# Antibody Fv design against a bacterial DUF4160 domain-containing protein

Target sequence: MPTVLRKNGFRFHFYFADEFEPPHIHVEKGGNGCKFWLQPIGLSRNEGFKQHELNKIYHIIEENHGQLLAAWRTRFGHL

Starting Fv: VH: QVQLQQPGAELVKPGASVKLSCKASGYSGGMFYIHWVKQRPGHGLEWIGEISLKRGGANYNEKIQKKATLTADKSSSTAFMQLSSLTSEDSAVYYCARDDHTNPLDVWGAGTTVTVSS VL: DILLTQSPAILSVSPGERVSFSCRASQSVIRILHWYQQRTNGSPRLLIKYAKYLASGIPSRFSGSGSGTDFTLSINSVESEDIANYYCQQFFEFGATFGSGTKLEIK

Computed backbone of the complex, before any changes:
């Protein structure tokens, strides 16, 4: 799975997606994972991250939002 | 093609616990979630929670009293829901449904009818 | 906390008529809203995903529209096999929320 961003030990990556899915990003660190929507930013699913970790992830997504959306558009050709 | 197998019925006494199973078959081992949904007779659908068959992480409906504990056995591709401290209000059909993060709840089990009676 | 309100509770129509089901969210779910059909004594069945995309195997007489807070499921020519309860569901925030449901009856 292509990595889009690495920050503070978190790996931000895409997963296989239907062409009709809204923009989103998967995040992993250690054995934990989550999924965030990008338009607008919102937690979709959490697999083991604590709330303070989710808050850090949210902030990283906010700071890199344009990069993440551009990478989505390049990979899947839509918004 | 994915199928979900649930036992048809469970009869239990008030105050007891029951462990419901949902066995997945016919999947290729991708990202895969099992959701649990409660339906009392004459009522709509109530989401209980979800569990990842890959990672084992569970999320629960925070708006309702927690009665459920979700677990999974990866080796058998089986999700479990344990319901505790049962009352007559827990008498319902309990469905499991799969979610591969692309197709939400596109495969459903037939449901397990839980009857809480003395 | 997202509340989904479906209206009306019961729709009663003649065969061949167009019918529409309304679902309103208490806050925006963008387009992370799905529709399910449940026939009497049956399990729910996915009809529409992400507000407007037909699920696999669903007849083209079904369609969906909307975004944000207001969503509509439509059947352009109702058939007797469409007698069922219809539920909307959001997946935008952690966890799912189902609407209260709308029962479709055929006159």
């Amino acid at each position: 799975m292509p990595t889009v961003l690495r920050k503070n030990g978190f790996r931000f990556h895409f997963y296989f997606a239907d062409e009709f899915e809204p923009p989103h990003i998967h995040v992993e660190k250690g054995g934990n994972g989550c999924k965030f929507w990008l338009q607008p930013i919102g937690l979709s699913r959490n697999e083991g991250f604590k709330q303070h970790e989710l808050n850090k992830i949210y902030h990283i997504i906010e700071e890199n939002h344009g990069q993440l959306l551009a990478a989505w558009r390049t990979r899947f050709g839509h918004l | 093609q994915v199928q979900l197998q649930q036992p048809g019925a469970e009869l239990v006494k008030p105050g007891a616990s029951v462990k419901l199973s949902c066995k997945a078959s016919g999947y290729s081992g991708g990202m895969f979630y099992i959701h649990w949904v409660k339906q009392r007779p004459g009522h709509g659908l109530e989401w209980i929670g979800e569990i990842s068959l890959k990672r084992g992480g569970a999320n629960y409906n925070e708006k309702i009293q927690k009665k459920a504990t979700l677990t999974a056995d990866k080796s058998s591709s089986t999700a479990f829901m344990q319901l505790s401290s049962l009352t007559s209000e827990d008498s319902a059909v309990y469905y499991c449904a799969r979610d591969d993060h692309t197709n939400p709840l596109d495969v459903w089990g037939a449901g397990t009818t839980v009857t809480v009676s003395s | 906390d997202i509340l989904l309100t479906q209206s009306p509770a019961i729709l009663s129509v003649s065969p061949g008529e167009r019918v529409s089901f309304s679902c309103r969210a208490s806050q925006s779910v963008i387009r992370i809203l799905h529709w399910y059909q449940q026939r009497t004594n049956g399990s729910p069945r996915l009809l529409i995903k992400y507000a407007k995309y037909l699920a696999s195997g669903i007849p083209s007489r079904f369609s969906g529209s909307g975004s944000g807070t207001d969503f509509t499921l439509s059947i352009n020519s109702v058939e007797s096999e469409d007698i069922a309860n219809y539920y909307c569901q959001q997946f935008f925030e952690f966890g799912a929320t189902f609407g209260s449901g709308t029962k479709l009856e055929i006159k």

The site on this DUF4160 domain-containing protein spans strands and loops. The strands present Glu28, Trp37 and a stretch from Leu43 to Glu47 that includes Arg45, while the loops contribute Tyr15, Asp18, Phe20, Glu21 and Pro22.

All structures and binding outcomes here are computed, and none has been tested experimentally. Numbering is sequential along each chain, and residues without a heavy-chain or light-chain label belong to the target. Each design is built on and compared with the working design, the best one so far.

## The light chain at Phe20, Pro22 and Trp37

Our model estimates that light-chain Ile32Asp with Tyr53Phe greatly diminishes binding. Light-chain Ile32 rests against Pro22 and Trp37, and light-chain Tyr53 against Phe20. The variant has no reliably modelled placement, so its contacts are unknown. A carboxylate facing two nonpolar rings is a plausible cause, though the lost tyrosine hydroxyl may also matter. The starting Fv remains the working design.

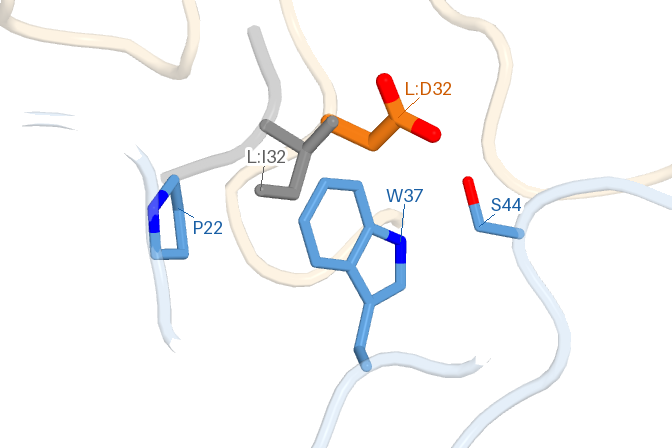
Light-chain Ile32Asp near Pro22, Trp37 and Ser44, with the old side chain gray, the new one orange and target residues blue. Each close-up shows one of several predicted models, with close polar atoms joined by dashes; some don't hold up in repeat predictions, and the text doesn't count them.

## The heavy chain at Arg45, Glu47 and Glu28

Bottom line on heavy-chain Gly57Val with Asp99Glu: improved predicted binding. The glycine makes no consistent contact, whereas valine lies against Glu47. Heavy-chain Glu99 keeps the aspartate's salt bridge to Arg45 with a longer side chain. Either the added packing or the extra reach could help, and both substitutions enter the working design.

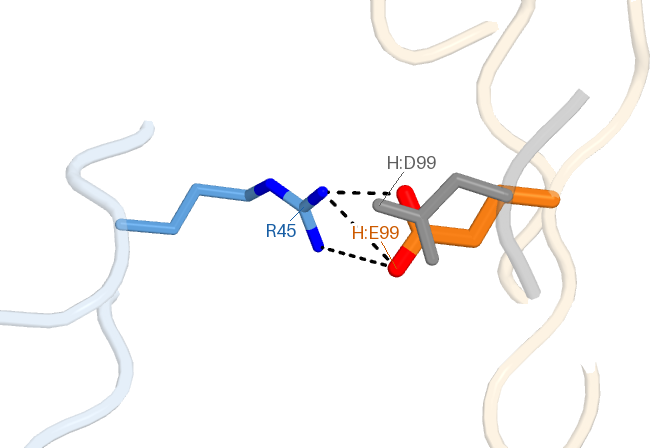
Heavy-chain Asp99Glu beside Arg45.

Note on heavy-chain Tyr33Glu: it weakens predicted affinity. The tyrosine packs against both Arg45 and Glu47 and hydrogen-bonds to the latter. Glutamate forms a salt bridge with Arg45 but puts negative charge beside Glu47, and heavy-chain Ser52 also loses its bond to that residue. A neutral ring seems to suit this pair of opposite charges better, and the tyrosine stays.

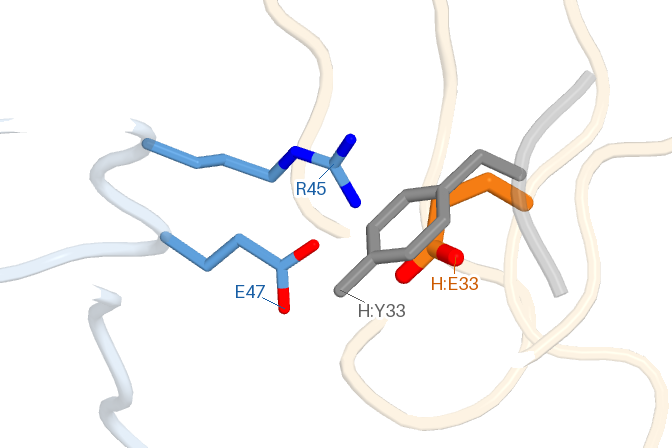
Heavy-chain Tyr33Glu with Arg45 and Glu47.

The predicted effect of heavy-chain Arg55Asn on target engagement is a large reduction. The arginine forms salt bridges with Glu28 and Glu47, hydrogen-bonds to the Gly31 backbone and touches Asn32. With asparagine, the model cannot place the Fv with confidence. A short, neutral side chain presumably cannot tie the two acids together, so arginine is retained.

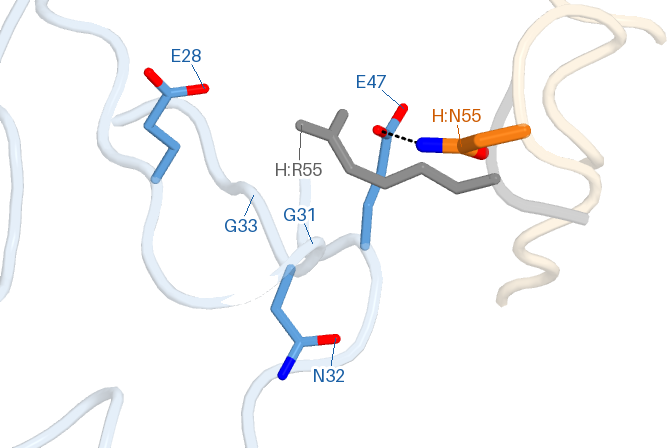
Heavy-chain Arg55Asn among Glu28, Gly31, Asn32 and Glu47.

## CDR-L3 and the surroundings of Tyr15 and Glu21

Our model estimates that light-chain Phe92Tyr with Phe94Thr boosts binding. At light-chain position 92, tyrosine preserves the packing and backbone hydrogen bond with Trp37. At 94, phenylalanine only grazes Ser44, while threonine hydrogen-bonds to its backbone, including through a main-chain pairing. A small polar residue may fit this strand well, although its contribution is not isolated. Both substitutions are carried forward.

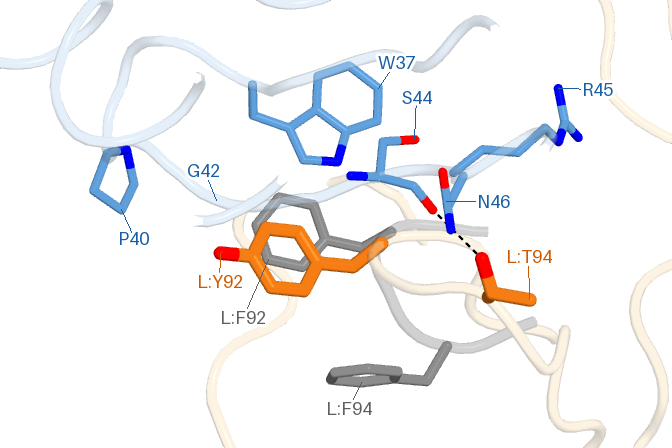
Light-chain Phe92Tyr and Phe94Thr with Trp37, Ser44, Arg45 and Asn46.

Bottom line on heavy-chain Met31Ser with Glu99Asp: poorer predicted binding. Serine replaces methionine's packing against Tyr15 with a hydrogen bond, and the restored aspartate still pairs with Arg45. Less nonpolar contact or a shorter acid could be responsible, but the contacts do not settle which. Neither is kept.

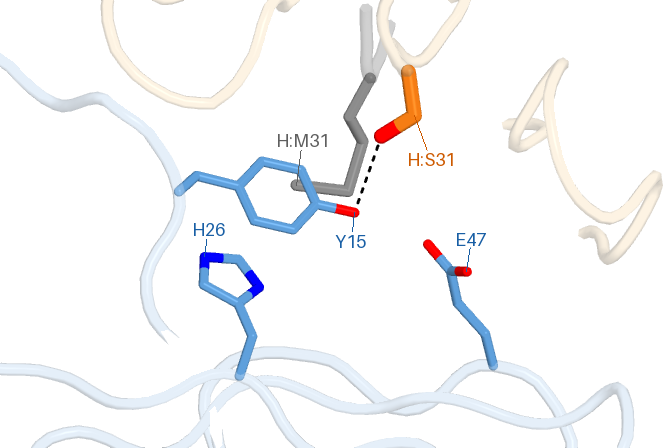
Heavy-chain Met31Ser near Tyr15, His26 and Glu47.

Note on light-chain Tyr50His with Thr94Ile: the pair lowers predicted affinity. The smaller histidine still touches Glu21 but loses the tyrosine's hydrogen bond to it and its contact with Phe20. Isoleucine trades the threonine's bonds to Ser44 for packing against Leu43. Either loss could contribute, and the working design is unchanged.

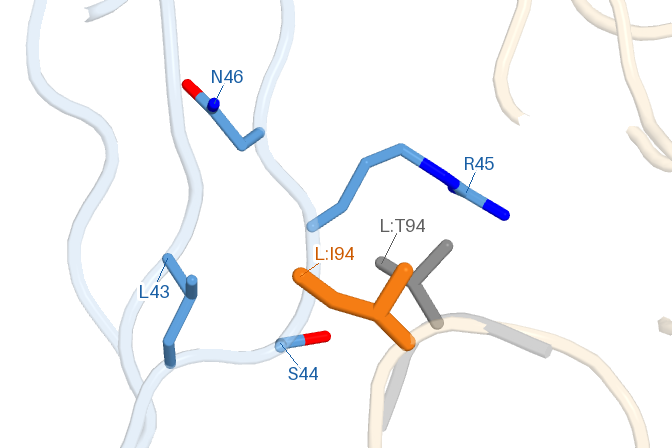
Light-chain Thr94Ile along Leu43, Ser44, Arg45 and Asn46.

With light-chain Phe91His and Glu93Thr, predicted target engagement improves. The phenylalanine only skims Trp37 and Ser44, whereas histidine, whose ring can accept a hydrogen bond, makes one with Arg45. Light-chain position 93 stays marginal to Leu43 and Ser44. The new bond is the likelier explanation, though removing a charge may help too. Both join the working design.

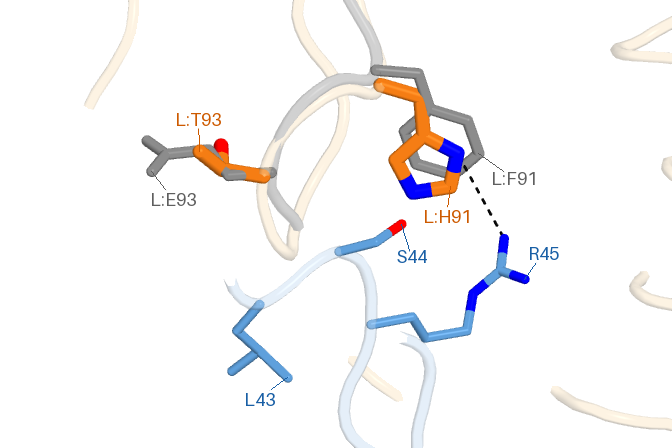
Light-chain Phe91His and Glu93Thr beside Leu43, Ser44 and Arg45.

## Asp18 and Glu47

Our model estimates that heavy-chain Pro104Tyr strengthens binding. Proline has no persistent contact, but tyrosine reaches Asp18, packing against it and forming a hydrogen bond. Elsewhere, heavy-chain Asp100 bonds to Tyr15, heavy-chain His101 to Lys35, and heavy-chain Lys54 pairs with Glu28. Replacing proline may therefore also let CDR-H3 settle differently. The substitution is adopted.

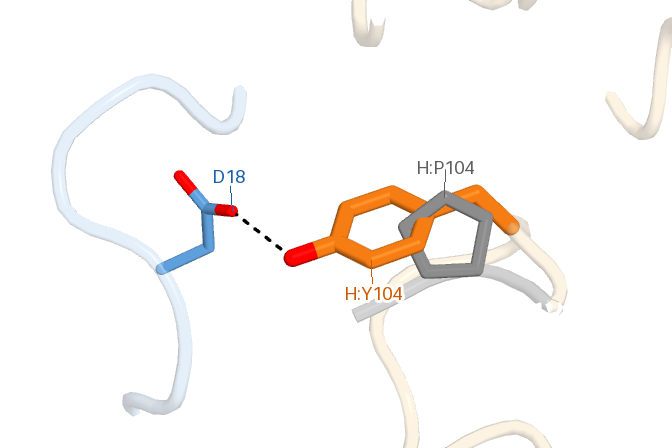
Heavy-chain Pro104Tyr beside Asp18.

Bottom line on heavy-chain Tyr33Asn with light-chain Lys49Asp: weaker predicted binding. Asparagine keeps the hydrogen bond to Glu47 but loses the ring's packing, and heavy-chain Glu50 loses its salt bridge to Arg45. The light-chain substitution turns a salt bridge with Asp18 into an encounter between like charges. Both look unfavorable, and both are dropped.

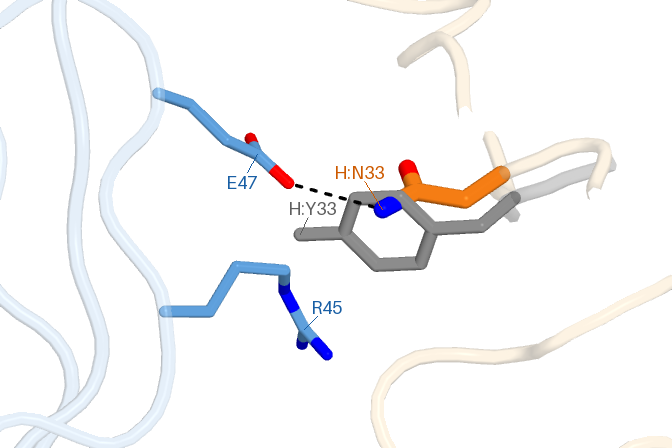
Heavy-chain Tyr33Asn with Arg45 and Glu47.

Note on heavy-chain Ser52Asn: predicted affinity stays about as it is. Both residues hydrogen-bond to Glu47. Asparagine adds packing there, perhaps offset by heavy-chain Arg55 losing its own packing on Glu47 and heavy-chain Lys54 its salt bridge to Glu28. The working design keeps serine.

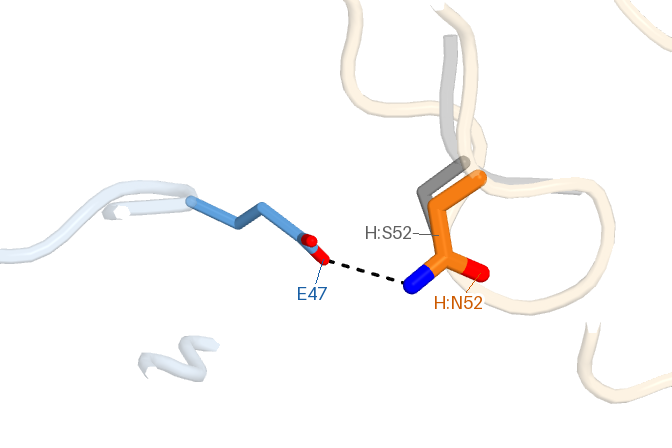
Heavy-chain Ser52Asn beside Glu47.

## Tyr15 and the Leu43 to Glu47 stretch

With heavy-chain Asp100Gly and light-chain Thr94Leu, predicted target engagement is comparable to the working design. Glycine gives up the hydrogen bond to Tyr15, and leucine gives up backbone bonds to Ser44 and Asn46. Light-chain Thr93 gains a bond to the Leu43 backbone, which may partly compensate. The lost bonds appear dispensable in this combination, but neither substitution is adopted.

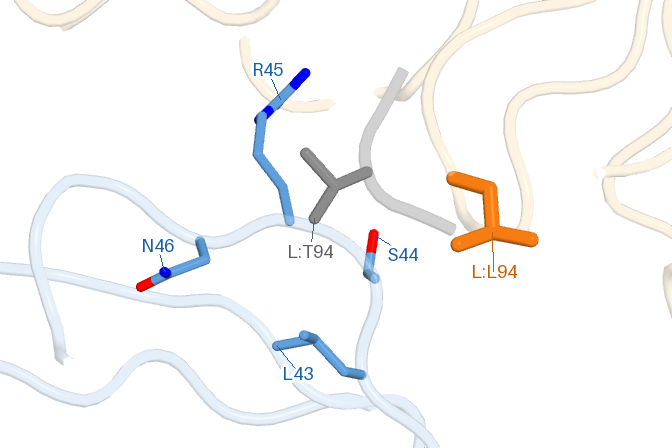
Light-chain Thr94Leu along Leu43, Ser44, Arg45 and Asn46.

Our model estimates that heavy-chain His35Tyr with Ser52Arg diminishes binding. Heavy-chain position 35 stays at the fringe of Arg45. The new arginine replaces a hydrogen bond to Glu47 with a salt bridge, but heavy-chain Arg55 loses packing and heavy-chain Lys54 lets go of Glu28. Another long cation may crowd this loop, though the bulkier tyrosine could also be responsible. Both are set aside.

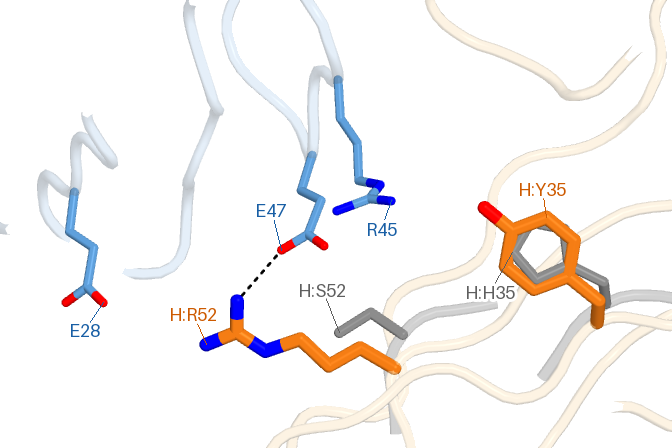
Heavy-chain Ser52Arg and His35Tyr near Glu28, Arg45 and Glu47.

## The charged residues across the site

Bottom line on heavy-chain Arg55Thr with Tyr104Leu: poorer predicted binding. Threonine hardly reaches Glu47 and makes neither of the arginine's salt bridges, while leucine only brushes Asp18 and cannot replace the tyrosine's hydrogen bond. The result agrees with the earlier single substitutions at both positions, and the working design stands.

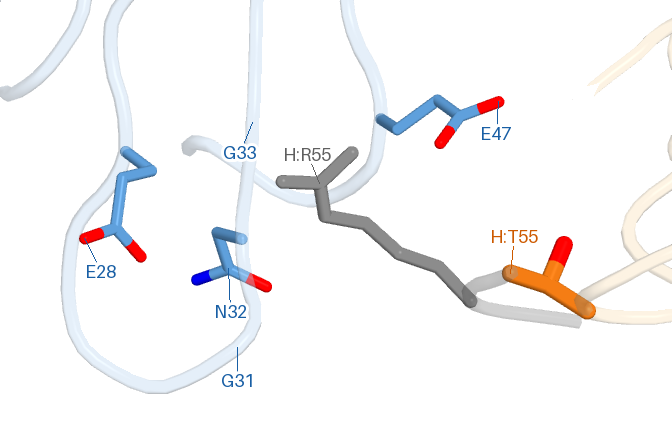
Heavy-chain Arg55Thr among Glu28, Gly31, Asn32 and Glu47.

Note on heavy-chain Glu50Arg with light-chain Lys49Ala: the pair greatly weakens predicted affinity. The new arginine lies against Arg45, setting a positive charge where a salt bridge was, and alanine loses contact with Asp18. Removing both charge pairs probably explains the drop, though their shares are unknown. Neither is kept.

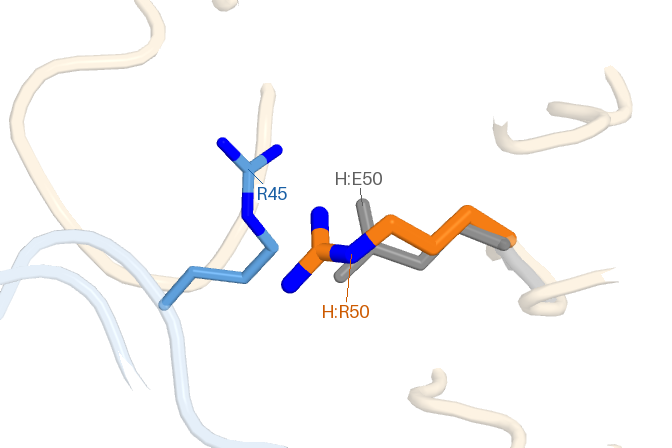
Heavy-chain Glu50Arg beside Arg45.

## The resulting Fv

The best design overall carries heavy-chain Gly57Val, Asp99Glu and Pro104Tyr with light-chain Phe91His, Phe92Tyr, Glu93Thr and Phe94Thr. It is predicted to bind far better than the starting Fv, and its interface is modelled with confidence.

Final Fv: VH: QVQLQQPGAELVKPGASVKLSCKASGYSGGMFYIHWVKQRPGHGLEWIGEISLKRGVANYNEKIQKKATLTADKSSSTAFMQLSSLTSEDSAVYYCAREDHTNYLDVWGAGTTVTVSS VL: DILLTQSPAILSVSPGERVSFSCRASQSVIRILHWYQQRTNGSPRLLIKYAKYLASGIPSRFSGSGSGTDFTLSINSVESEDIANYYCQQHYTTGATFGSGTKLEIK

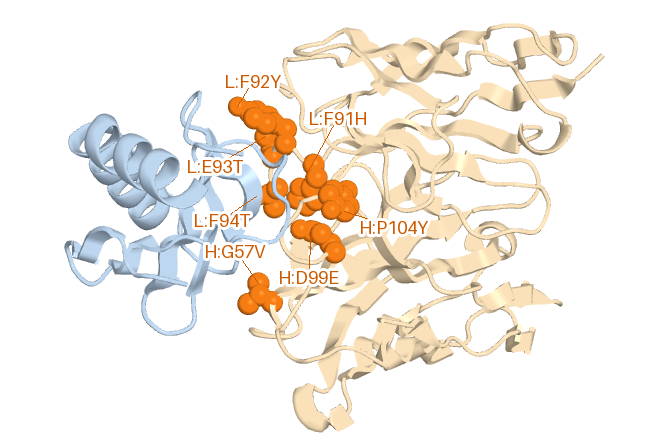
The final complex, with the target pale blue, the Fv pale orange and side chains that differ from the start as orange spheres.

## What the target wants from a binder

The predictions favor a long cation at heavy-chain 55 spanning Glu28 and Glu47, tyrosine at heavy-chain 33 across Arg45 and Glu47, and tyrosine at heavy-chain 104 reaching Asp18. Single substitutions support each of these. Heavy-chain 52 accepts serine or asparagine.

On the weaker evidence of paired substitutions, they favor surrounding Arg45 with glutamates at heavy-chain 50 and 99 and histidine at light-chain 91, and meeting Asp18 with lysine at light-chain 49. Nonpolar or aromatic side chains appear to suit the patch formed by Phe20, Pro22 and Trp37, as light-chain Ile32, Tyr50, Tyr53 and Tyr92 illustrate. Valine at heavy-chain 57 adds packing, while light-chain 94 and heavy-chain 100 seem more tolerant of change.

The predictions argue against shortening heavy-chain Arg55, placing like charges beside Asp18, Arg45 or Glu47, and putting an acid against Pro22 and Trp37. A new salt bridge is not enough when it costs neighboring packing and hydrogen bonds.